The target was formamidopyrimidine-DNA glycosylase from Sphingopyxis alaskensis.

Target sequence: PELPEVETTVRGLVPFLEGQRLAAVTTFRPDLRRPFPVDLAQRLTGATVTRLSRRAKYGIVSTDRDDHMIFHLGMSGRWRTEGGEPGKHDHLLLETGAGHRLFLHDPRRFGSIDLVAGDPLASFAAFVTLGPEPLSDDFDAALLARAFAARRAPVKAMLLDQNVVAGLGNIYVCEALNMARISPLMPAAGVPKAKLAALVSAIRAVLTAAIAAGGSTLRDFLSPDGDLGYFAKDWRVYGREGEACECGGAIVRVVQSGRSTFYCRKCQR

Starting minibinder sequence: DDDDDDDEERRLAEREDAIQYAFHRALRLAQQLQESGNARGRASLRQRLRALFEEMMEMDAFDALNPRIRRRLYQLMYRLRR

Folding the sequences together gives this model.
Amino acid sequence: PELPEVETTVRGLVPFLEGQRLAAVTTFRPDLRRPFPVDLAQRLTGATVTRLSRRAKYGIVSTDRDDHMIFHLGMSGRWRTEGGEPGKHDHLLLETGAGHRLFLHDPRRFGSIDLVAGDPLASFAAFVTLGPEPLSDDFDAALLARAFAARRAPVKAMLLDQNVVAGLGNIYVCEALNMARISPLMPAAGVPKAKLAALVSAIRAVLTAAIAAGGSTLRDFLSPDGDLGYFAKDWRVYGREGEACECGGAIVRVVQSGRSTFYCRKCQR
Amino acid sequence: DDDDDDDEERRLAEREDAIQYAFHRALRLAQQLQESGNARGRASLRQRLRALFEEMMEMDAFDALNPRIRRRLYQLMYRLRR
């Protein structure tokens, strides 16, 4: 999950959690990628959830005890509310006083749960060095110009760096670079200043559209009648190697630092 | 040590990207198969989709999918066996 999927997840949790007392917190194993906080259940049980929020690709569940649970979904993590019994890949259960049951489902266990006291933006180490939110006024062409100056790393690598701008992953970086007509192979310092405003606008546009569409094409693409045709998320380039770009050029897949990059050789120069 | 942690994080990101790509590619191929009326074209798409499913199984990628999506991909595989 990238920023839009996490944002959609956080928004979806609000009706179940905001204003609710946590009647029970249950872990079904000691760890995910890292151990669960040893005192997670003790600190959260009985607390009232006051706010759901997001920073980059993290969700934040704030409580009236100044404790904040921070979750990262990794590759396969999601919160599920359907079903009454824990399954093989459910690792954490939150139960509210109103009877809601929310399972953290994570087959790969690449996600994480952390617990911090006090303001998470100041006290959670991963947040201290994060770049600006891409949908905030702090993210603009001037910021990118400074971040890209003298940097030989490819522009795609710079945009994936959460210390430059927070919340972008492989899909949306590829999509934004196509929209802005910038080669993902171009060294960051080589990106013309004139294209930086277009890049900022493209990033905002792809993220805004993804949030409006519900964030995830992976979750609900199947129709009730079994027809797979309605899941057609029309990516500009992602996963479309060998097909024609909107401009008529060829979309290609290359590997940059072990990750797939998709771009059009004609319009992304 | 710190270098091992950075390498492990990079390997996890690369694995996540590979699974994500394979899944999206499978959905794209499945859509193309539903739209194809050409017998030779359908046979080629079935072969590519089968190869991709085998790759996803090798990466243990099916466990990472939403269960409803996983069931639909298995149903597609079943129909492709014909």
């Amino acid at each position: 999950p990238e920023l839009p999927e996490v944002e959609t997840t956080v928004r979806g949790l609000v009706p179940f959690l905001e204003g609710q007392r946590l009647a029970a917190v249950t872990t079904f194993r000691p760890d995910l990628r890292r151990p669960f906080p040893v005192d997670l259940a003790q600190r959260l049980t009985g607390a009232t959830v006051t706010r759901l929020s997001r920073r980059a690709k993290y969700g934040i569940v704030s409580t009236d005890r100044d404790d904040h649970m921070i979750f990262h979904l990794g590759m396969s993590g999601r919160w599920r509310t359907e079903g009454g019994e824990p399954g093989k890949h459910d690792h954490l259960l939150l139960e509210t006083g109103a009877g809601h049951r929310l399972f953290l489902h994570d087959p790969r266990r690449f996600g994480s749960i952390d617990l911090v006291a006090g303001d998470p933006l100041a006290s959670f180490a991963a947040f201290v060095t994060l770049g600006p939110e891409p949908l905030s006024d702090d993210f603009d062409a001037a910021l990118l110009a400074r971040a890209f100056a003298a940097r030989r790393a490819p522009v795609k690598a710079m945009l994936l760096d959460q210390n430059v701008v927070a919340g972008l992953g492989n899909i949306y970086v590829c999509e934004a670079l196509n929209m802005a007509r910038i080669s993902p192979l171009m060294p960051a310092a080589g990106v013309p200043k004139a294209k930086l405003a277009a890049l900022v606008s493209a990033i905002r546009a792809v993220l805004t559209a993804a949030i409006a569409a519900g964030g995830s094409t992976l979750r609900d693409f199947l129709s009730p009648d079994g027809d797979l045709g309605y899941f057609a998320k029309d990516w500009r380039v992602y996963g479309r190697e060998g097909e024609a770009c909107e401009c008529g050029g060829a979309i290609v897949r290359v590997v940059q630092s072990g990750r797939s990059t998709f771009y059009c050789r004609k319009c992304q120069r | 040590d710190d270098d091992d942690d950075d390498d492990e994080e990079r390997r996890l990101a690369e694995r996540e990207d590979a699974i994500q790509y394979a899944f999206h590619r499978a959905l794209r191929l499945a859509q193309q198969l539903q739209e194809s009326g050409n017998a030779r074209g359908r046979a080629s798409l079935r072969q590519r989709l089968r190869a991709l499913f085998e790759e996803m199984m090798e990466m243990d990628a099916f466990d990472a999918l939403n269960p409803r999506i996983r069931r639909r991909l298995y149903q597609l595989m079943y129909r492709l066996r014909r």

All structures and binding effects described here came from structure prediction, and none was measured in a laboratory.

The first trial, p.Phe23Leu/p.Ala64Val/p.Asn66Glu, was predicted to strengthen binding over the starting design. In a binder loop, Ala64 had rested against target Arg108, whereas Val64 lay against target Met75 and Ser76, plausibly giving the methionine a better nonpolar partner. Leu23, in helix 1, gave up the phenylalanine's contact with target Leu218, and Glu66 lost the loop asparagine's faint touch on target Arg78. Elsewhere, binder Arg72 gained a hydrogen bond to the backbone of target Gly226. No mutation could be credited alone, and all three entered the parent sequence, the best design so far.

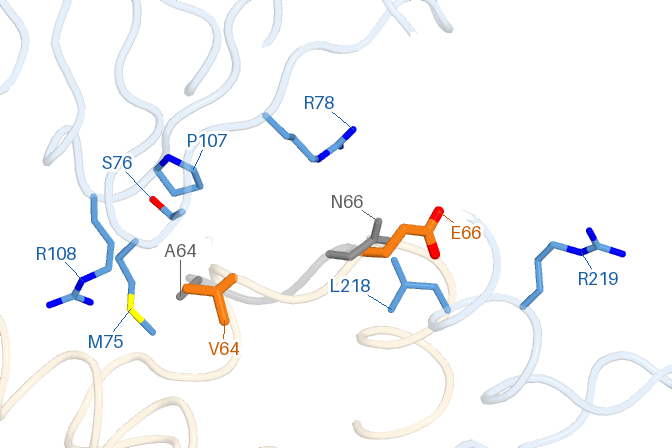
The p.Ala64Val/p.Asn66Glu sites, with old side chains in gray, new ones in orange, and target residues including Met75, Ser76, Arg78 and Arg108 in blue. Each close-up shows one of several predicted models, with close polar atoms joined by dashes; some don't hold up in repeat predictions, and the text doesn't count them.

Next came p.Glu14Gln/p.Tyr21Phe/p.Arg28Lys, which badly underperformed the parent sequence in silico. The variant could not be placed reliably, leaving only the old helix 1 contacts as clues. Binder Tyr21 had hydrogen-bonded to target Glu241 through the hydroxyl that phenylalanine lacks. Binder Arg28 had formed a salt bridge with target Glu243, whose geometry lysine might not reproduce, and binder Glu14 had lain against target Gly258. Any of these changes could have contributed.

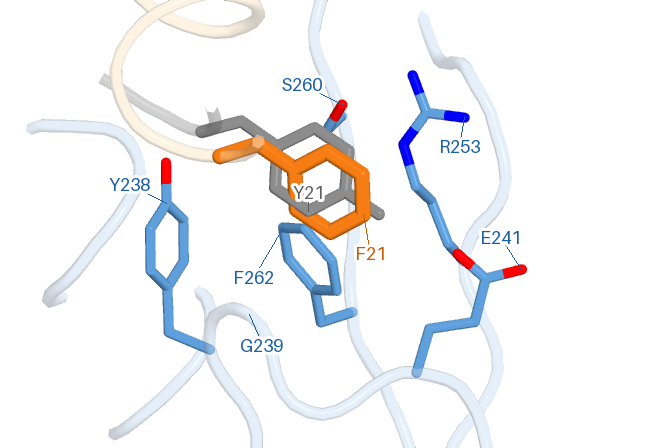
The p.Tyr21Phe site with target Gly239, Glu241, Arg253 and Phe262.

With p.Arg15Glu/p.Gln34His, the design was predicted to bind more tightly. Arg15 in binder helix 1 had held a positive charge close to target Arg108. Glu15 turned that likely repulsion into a salt bridge and also leaned on target Phe110. Nearby, the salt bridge to target Arg259 passed from binder Asp17 to Glu16, and Asp17 took up hydrogen bonds with target Ser260. Binder position 34 merely traded grazing contacts with target Leu228 and Gly229 for Ser223, so the charge reversal seemed the likelier cause, although it was not isolated. Both mutations were carried forward.

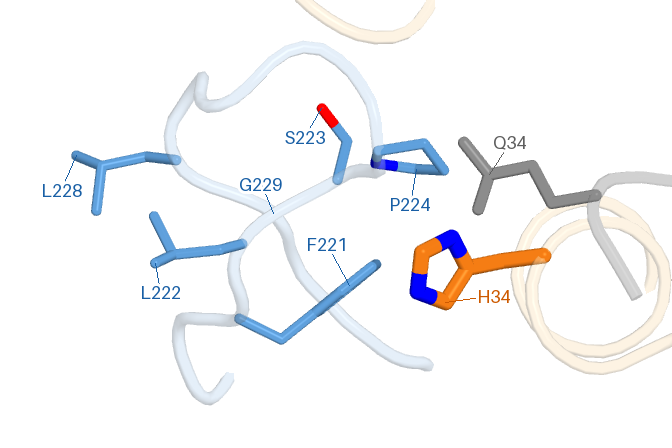
The p.Gln34His site with target Ser223, Leu228 and Gly229.

The pair p.Glu16Phe/p.Asp63Phe was far inferior by the score. No dependable binding mode emerged. In the parent sequence, Glu16 of helix 1 had lain along target Met75 while pairing with target Arg259, and a phenyl ring could not supply that charge. Binder Asp63 had only brushed target His89 and Pro107, so a bulky hydrophobic group in that loop may have found little to bury itself against.

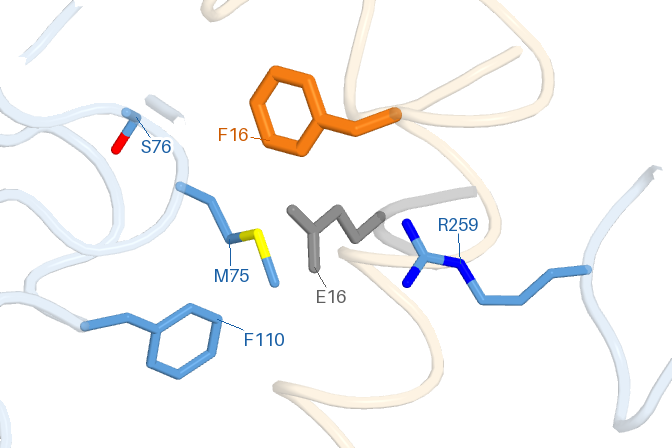
The p.Glu16Phe mutation beside target Met75, Ser76, Phe110 and Arg259.

In the fifth trial, p.Glu14Arg/p.His34Arg/p.Ile69Val was predicted to weaken binding. In binder helix 1, Arg14 still met target Gly258 and Arg34 stayed peripheral. In helix 3, Val69 settled against target Leu222, where the isoleucine had skimmed target Leu218. The polar network also reverted: binder Asp17 let go of target Ser260 and displaced binder Glu16 as the partner of target Arg259. An added positive charge at position 14 might have disturbed this acidic stretch, but the trial could not establish that.

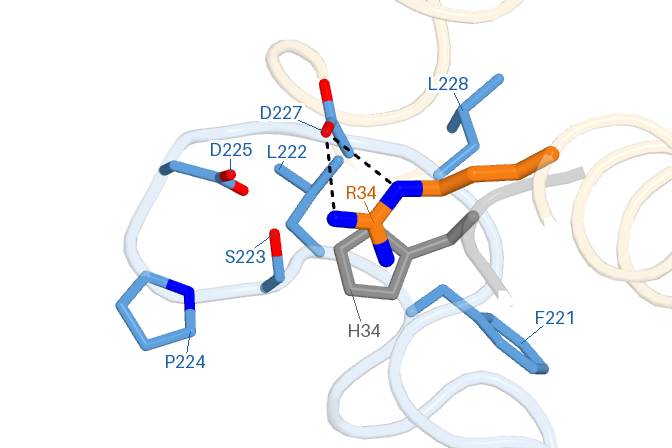
The p.His34Arg site with target Ser223, Asp227 and Leu228.

For p.Asp17Ser/p.His24Ala, the prediction was sharply diminished binding. The modelled complex was too uncertain to interpret, but both mutations shortened helix 1 side chains that had engaged the target. Binder Asp17 had hydrogen-bonded to the backbone and side chain of target Ser260, next to Arg259, and serine offered neither the same reach nor the charge. Alanine removed the ring that binder His24 had laid against target Tyr238.

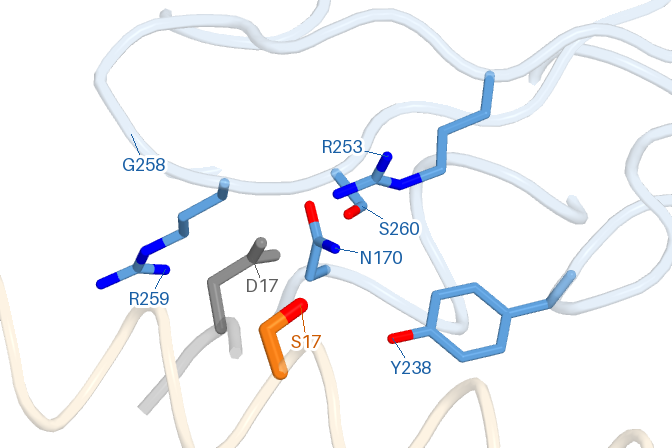
The p.Asp17Ser mutation among target Asn170, Arg259 and Ser260.

The variant p.Asp17Leu/p.Gln31Phe was predicted to bind much more weakly than the parent sequence. It found no convincing position on the target. Leucine resembles aspartate in shape, but its side chain could not have kept the hydrogen bonds to target Ser260. Farther along helix 1, binder Gln31 had only grazed target Tyr230 and Ala232, and the effect of an aromatic ring there remained unknown.

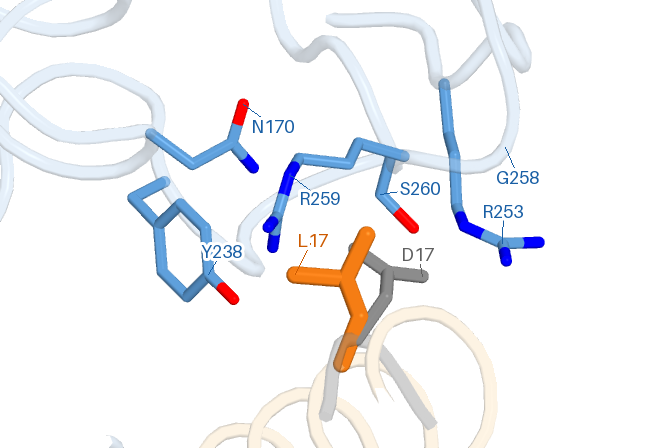
The p.Asp17Leu variant laid onto the earlier design's pose, with target Asn170, Arg259 and Ser260.

The eighth trial, p.Glu9Gln/p.Asp63Gln, underperformed by a wide margin in silico. Its placement was unreliable, and the old contacts explained little: Glu9 in binder helix 1 had scarcely reached target Arg33, and binder Asp63 was equally marginal at target His89 and Pro107. Both mutations removed negative charge, so a loss of longer-range attraction to the target's basic residues was one possibility.

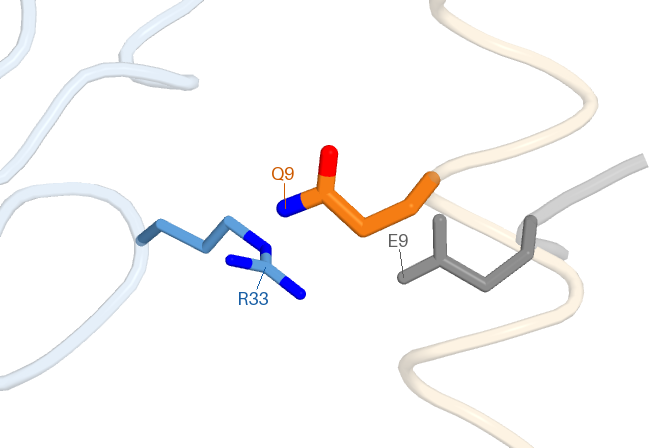
The p.Glu9Gln site with target Arg33.

The combination p.Tyr21Met/p.Gln32Thr/p.Ile69Val was inferior by the score. Binder Met21 kept contact with target Arg253 and reached Ser260, but lost the tyrosine's hydrogen bond to target Glu241 and its packing against Phe262. Binder Thr32 lost a slight contact with target Glu243, and binder Val69 again moved onto target Leu222. Taken with the earlier phenylalanine variant, this suggested that position 21 benefited from a hydroxyl-bearing ring, though neither trial changed it alone.

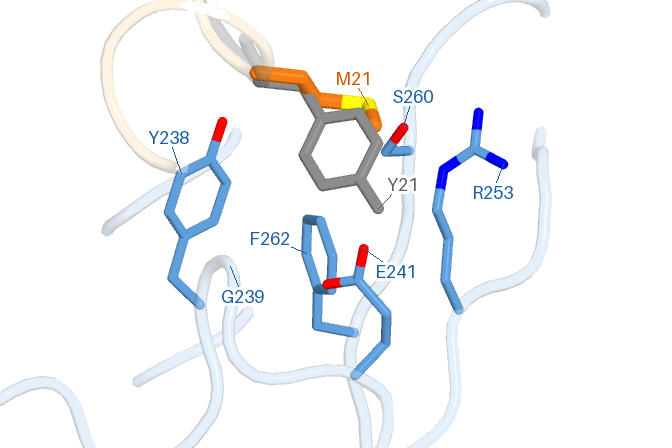
The p.Tyr21Met mutation with target Glu241, Arg253, Ser260 and Phe262.

After p.His34Arg/p.Arg72Ala, predicted binding was essentially unchanged. Binder Arg34 hydrogen-bonded to the backbone of target Leu228 and rested on Gly229. In helix 3, Ala72 maintained the contact with target Leu228 that the much longer arginine had made. The added contacts brought no clear net benefit, and the parent sequence stayed as it was.

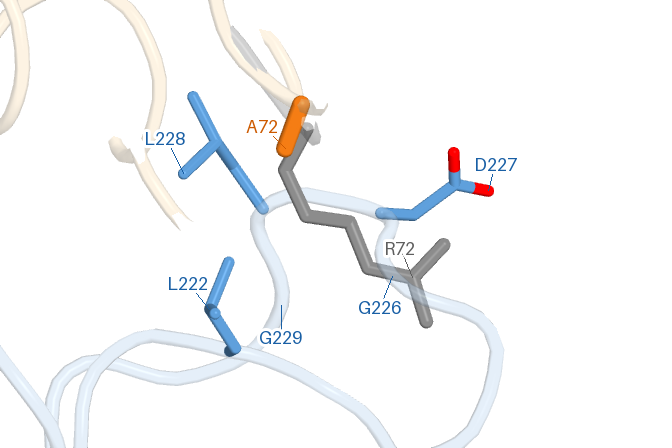
The p.Arg72Ala site with target Leu222, Gly226 and Leu228.

Then p.Val64Asn/p.Leu73Val was predicted to weaken binding greatly. There was no trustworthy complex to inspect. Binder Val64 had sat against target Ser76, and a polar amide may have fitted less well there or altered the loop's conformation. Binder Leu73 had made no consistent target contact, so any cost of shortening it might have arisen within helix 3, where a beta-branched valine would be a poorer helix former.

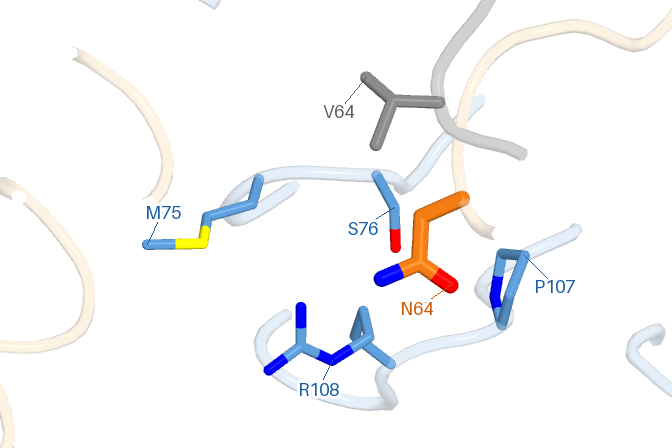
The p.Val64Asn mutation near target Met75, Ser76, Pro107 and Arg108.

In the twelfth trial, p.Ile19Leu/p.Gln20Met proved markedly inferior by the score. The binder's position became uncertain. In helix 1, Ile19 had nestled against target Met75 and Arg108, while Gln20 had contacted target Ile171 and hydrogen-bonded to Tyr238. Methionine preserved roughly the length of glutamine without its amide, and leucine moved the side-chain branch point. Either the lost hydrogen bond or the altered fit could have mattered.

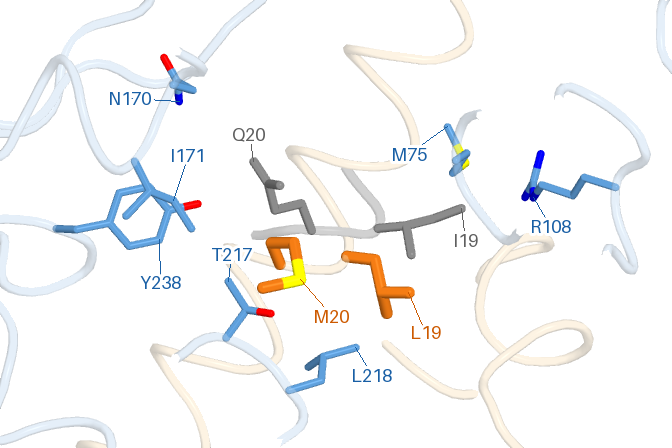
The p.Ile19Leu/p.Gln20Met sites with target Met75, Arg108, Ile171 and Tyr238.

The design carrying p.Asp17Leu/p.Ile69Gln was predicted to bind far more weakly. It too lacked a well-defined binding mode. Binder Leu17 again removed the carboxylate that had engaged target Ser260, and Gln69 put a polar group in helix 3 near target Leu218. Every replacement of Asp17 had now accompanied a large predicted loss, which pointed to that residue even though each came with a second mutation.

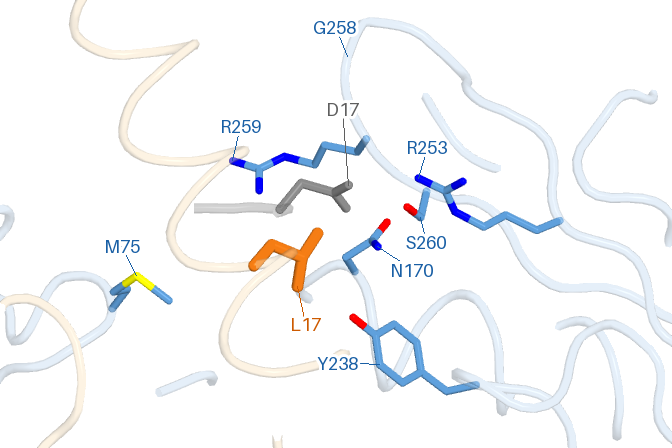
The p.Asp17Leu variant superposed on the earlier design's pose, with target Met75, Asn170, Arg259 and Ser260.

The pair p.Gln32Leu/p.Arg72Ala was predicted to boost binding. In helix 1, Gln32 had hardly reached target Glu243, whereas Leu32 packed against it, presumably along the aliphatic part of the side chain. Binder Arg25 gained a salt bridge with target Glu241 and a hydrogen bond to its backbone, and binder Ala72 preserved the contact with target Leu228. Since Ala72 had earlier appeared in a neutral pair, Leu32 was the more tempting explanation, but it was never tested alone. Both mutations joined the parent sequence.

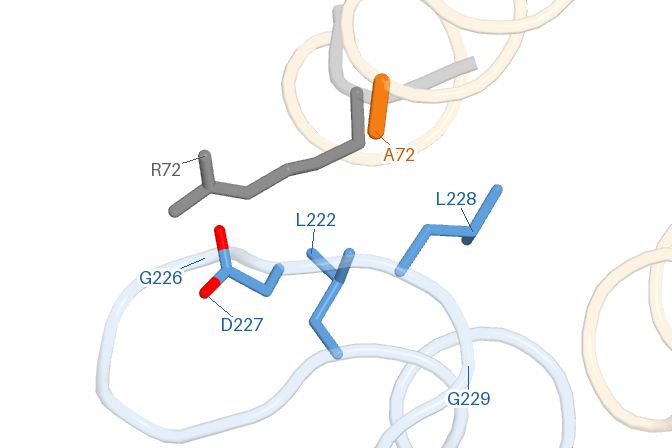
The p.Arg72Ala mutation beside target Leu222, Asp227 and Leu228.

The fifteenth trial, p.Arg10Glu/p.Asp63Asn, strongly underperformed the new parent sequence in silico. Position 10 in binder helix 1 had no persistent target contact before or after, and Asn63 lost only the aspartate's light touches on target Lys88, His89 and Pro107. Farther off, binder Glu15 left target Phe110, binder Glu16 ceded target Arg259 to binder Asp17, and Asp17 lost its hydrogen bond to the backbone of target Ser260. The local contacts did not explain so large a drop, although the rearrangement resembled that of the fifth trial. Neither mutation was kept.

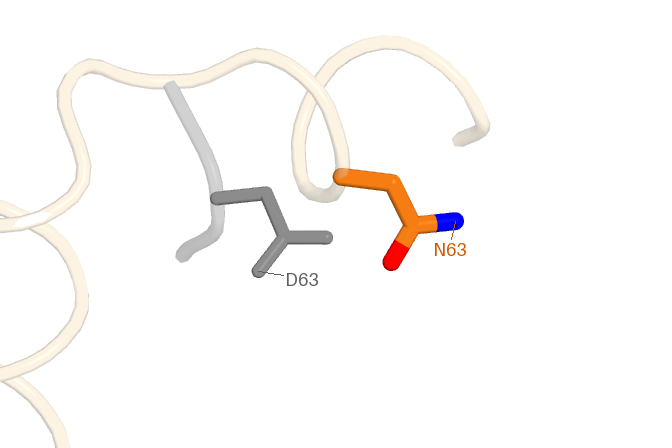
The p.Asp63Asn site, with the old binder laid onto the new pose and no target residue close enough to be drawn.

The best design overall was therefore that of the fourteenth trial, p.Arg15Glu/p.Phe23Leu/p.Gln32Leu/p.Gln34His/p.Ala64Val/p.Asn66Glu/p.Arg72Ala. It was far superior to the start by the score, and its interface was modelled with confidence.

Final sequence: DDDDDDDEERRLAEEEDAIQYALHRALRLAQLLHESGNARGRASLRQRLRALFEEMMEMDAFDVLEPRIRRALYQLMYRLRR

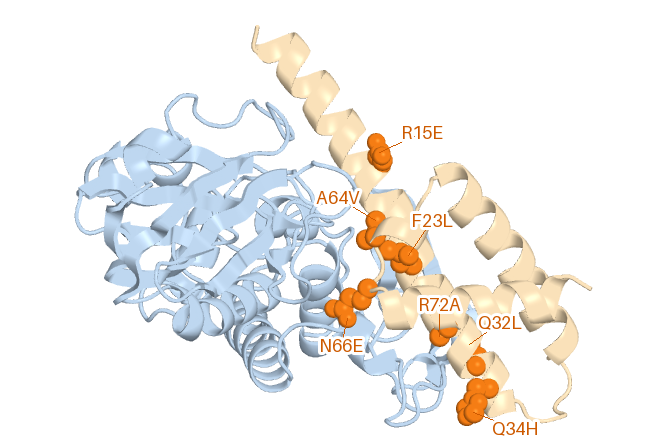
The whole final complex, with the target in pale blue, the binder in pale orange and side chains that differ from the start as orange spheres.

The predictions favored a binder whose first helix carried most of the interface and met the target's arginines with acidic side chains. Binder Glu9, Glu15 and Glu16 paired with target Arg33, Arg108 and Arg259, respectively, while binder Asp17 hydrogen-bonded to target Ser260. The middle of that helix combined packing with polar tips: hydrophobic Ile19 on target Met75, the Gln20 amide and His24 ring at target Tyr238, and the Tyr21 hydroxyl at target Glu241. Beyond it the favored charge reversed, with binder Arg25 engaging target Glu241, binder Arg28 engaging target Asp234 and Glu243, and binder Leu32 packing alongside. Nonpolar residues completed the surface, with loop Val64 on target Ser76, and Ile69, Ala72, Leu73 and Leu76 of helix 3 against the patch formed by target Leu218, Leu222 and Leu228.

Because mutations always came in groups, the cautions were inferences as well. The predictions disfavored placing a positive charge beside target Arg108, stripping the carboxylates from binder positions 16 and 17, and removing the hydrogen-bonding groups at positions 20 and 21. They also favored keeping binder Asp63, since every variant that replaced it fared much worse, however slight its contacts appeared.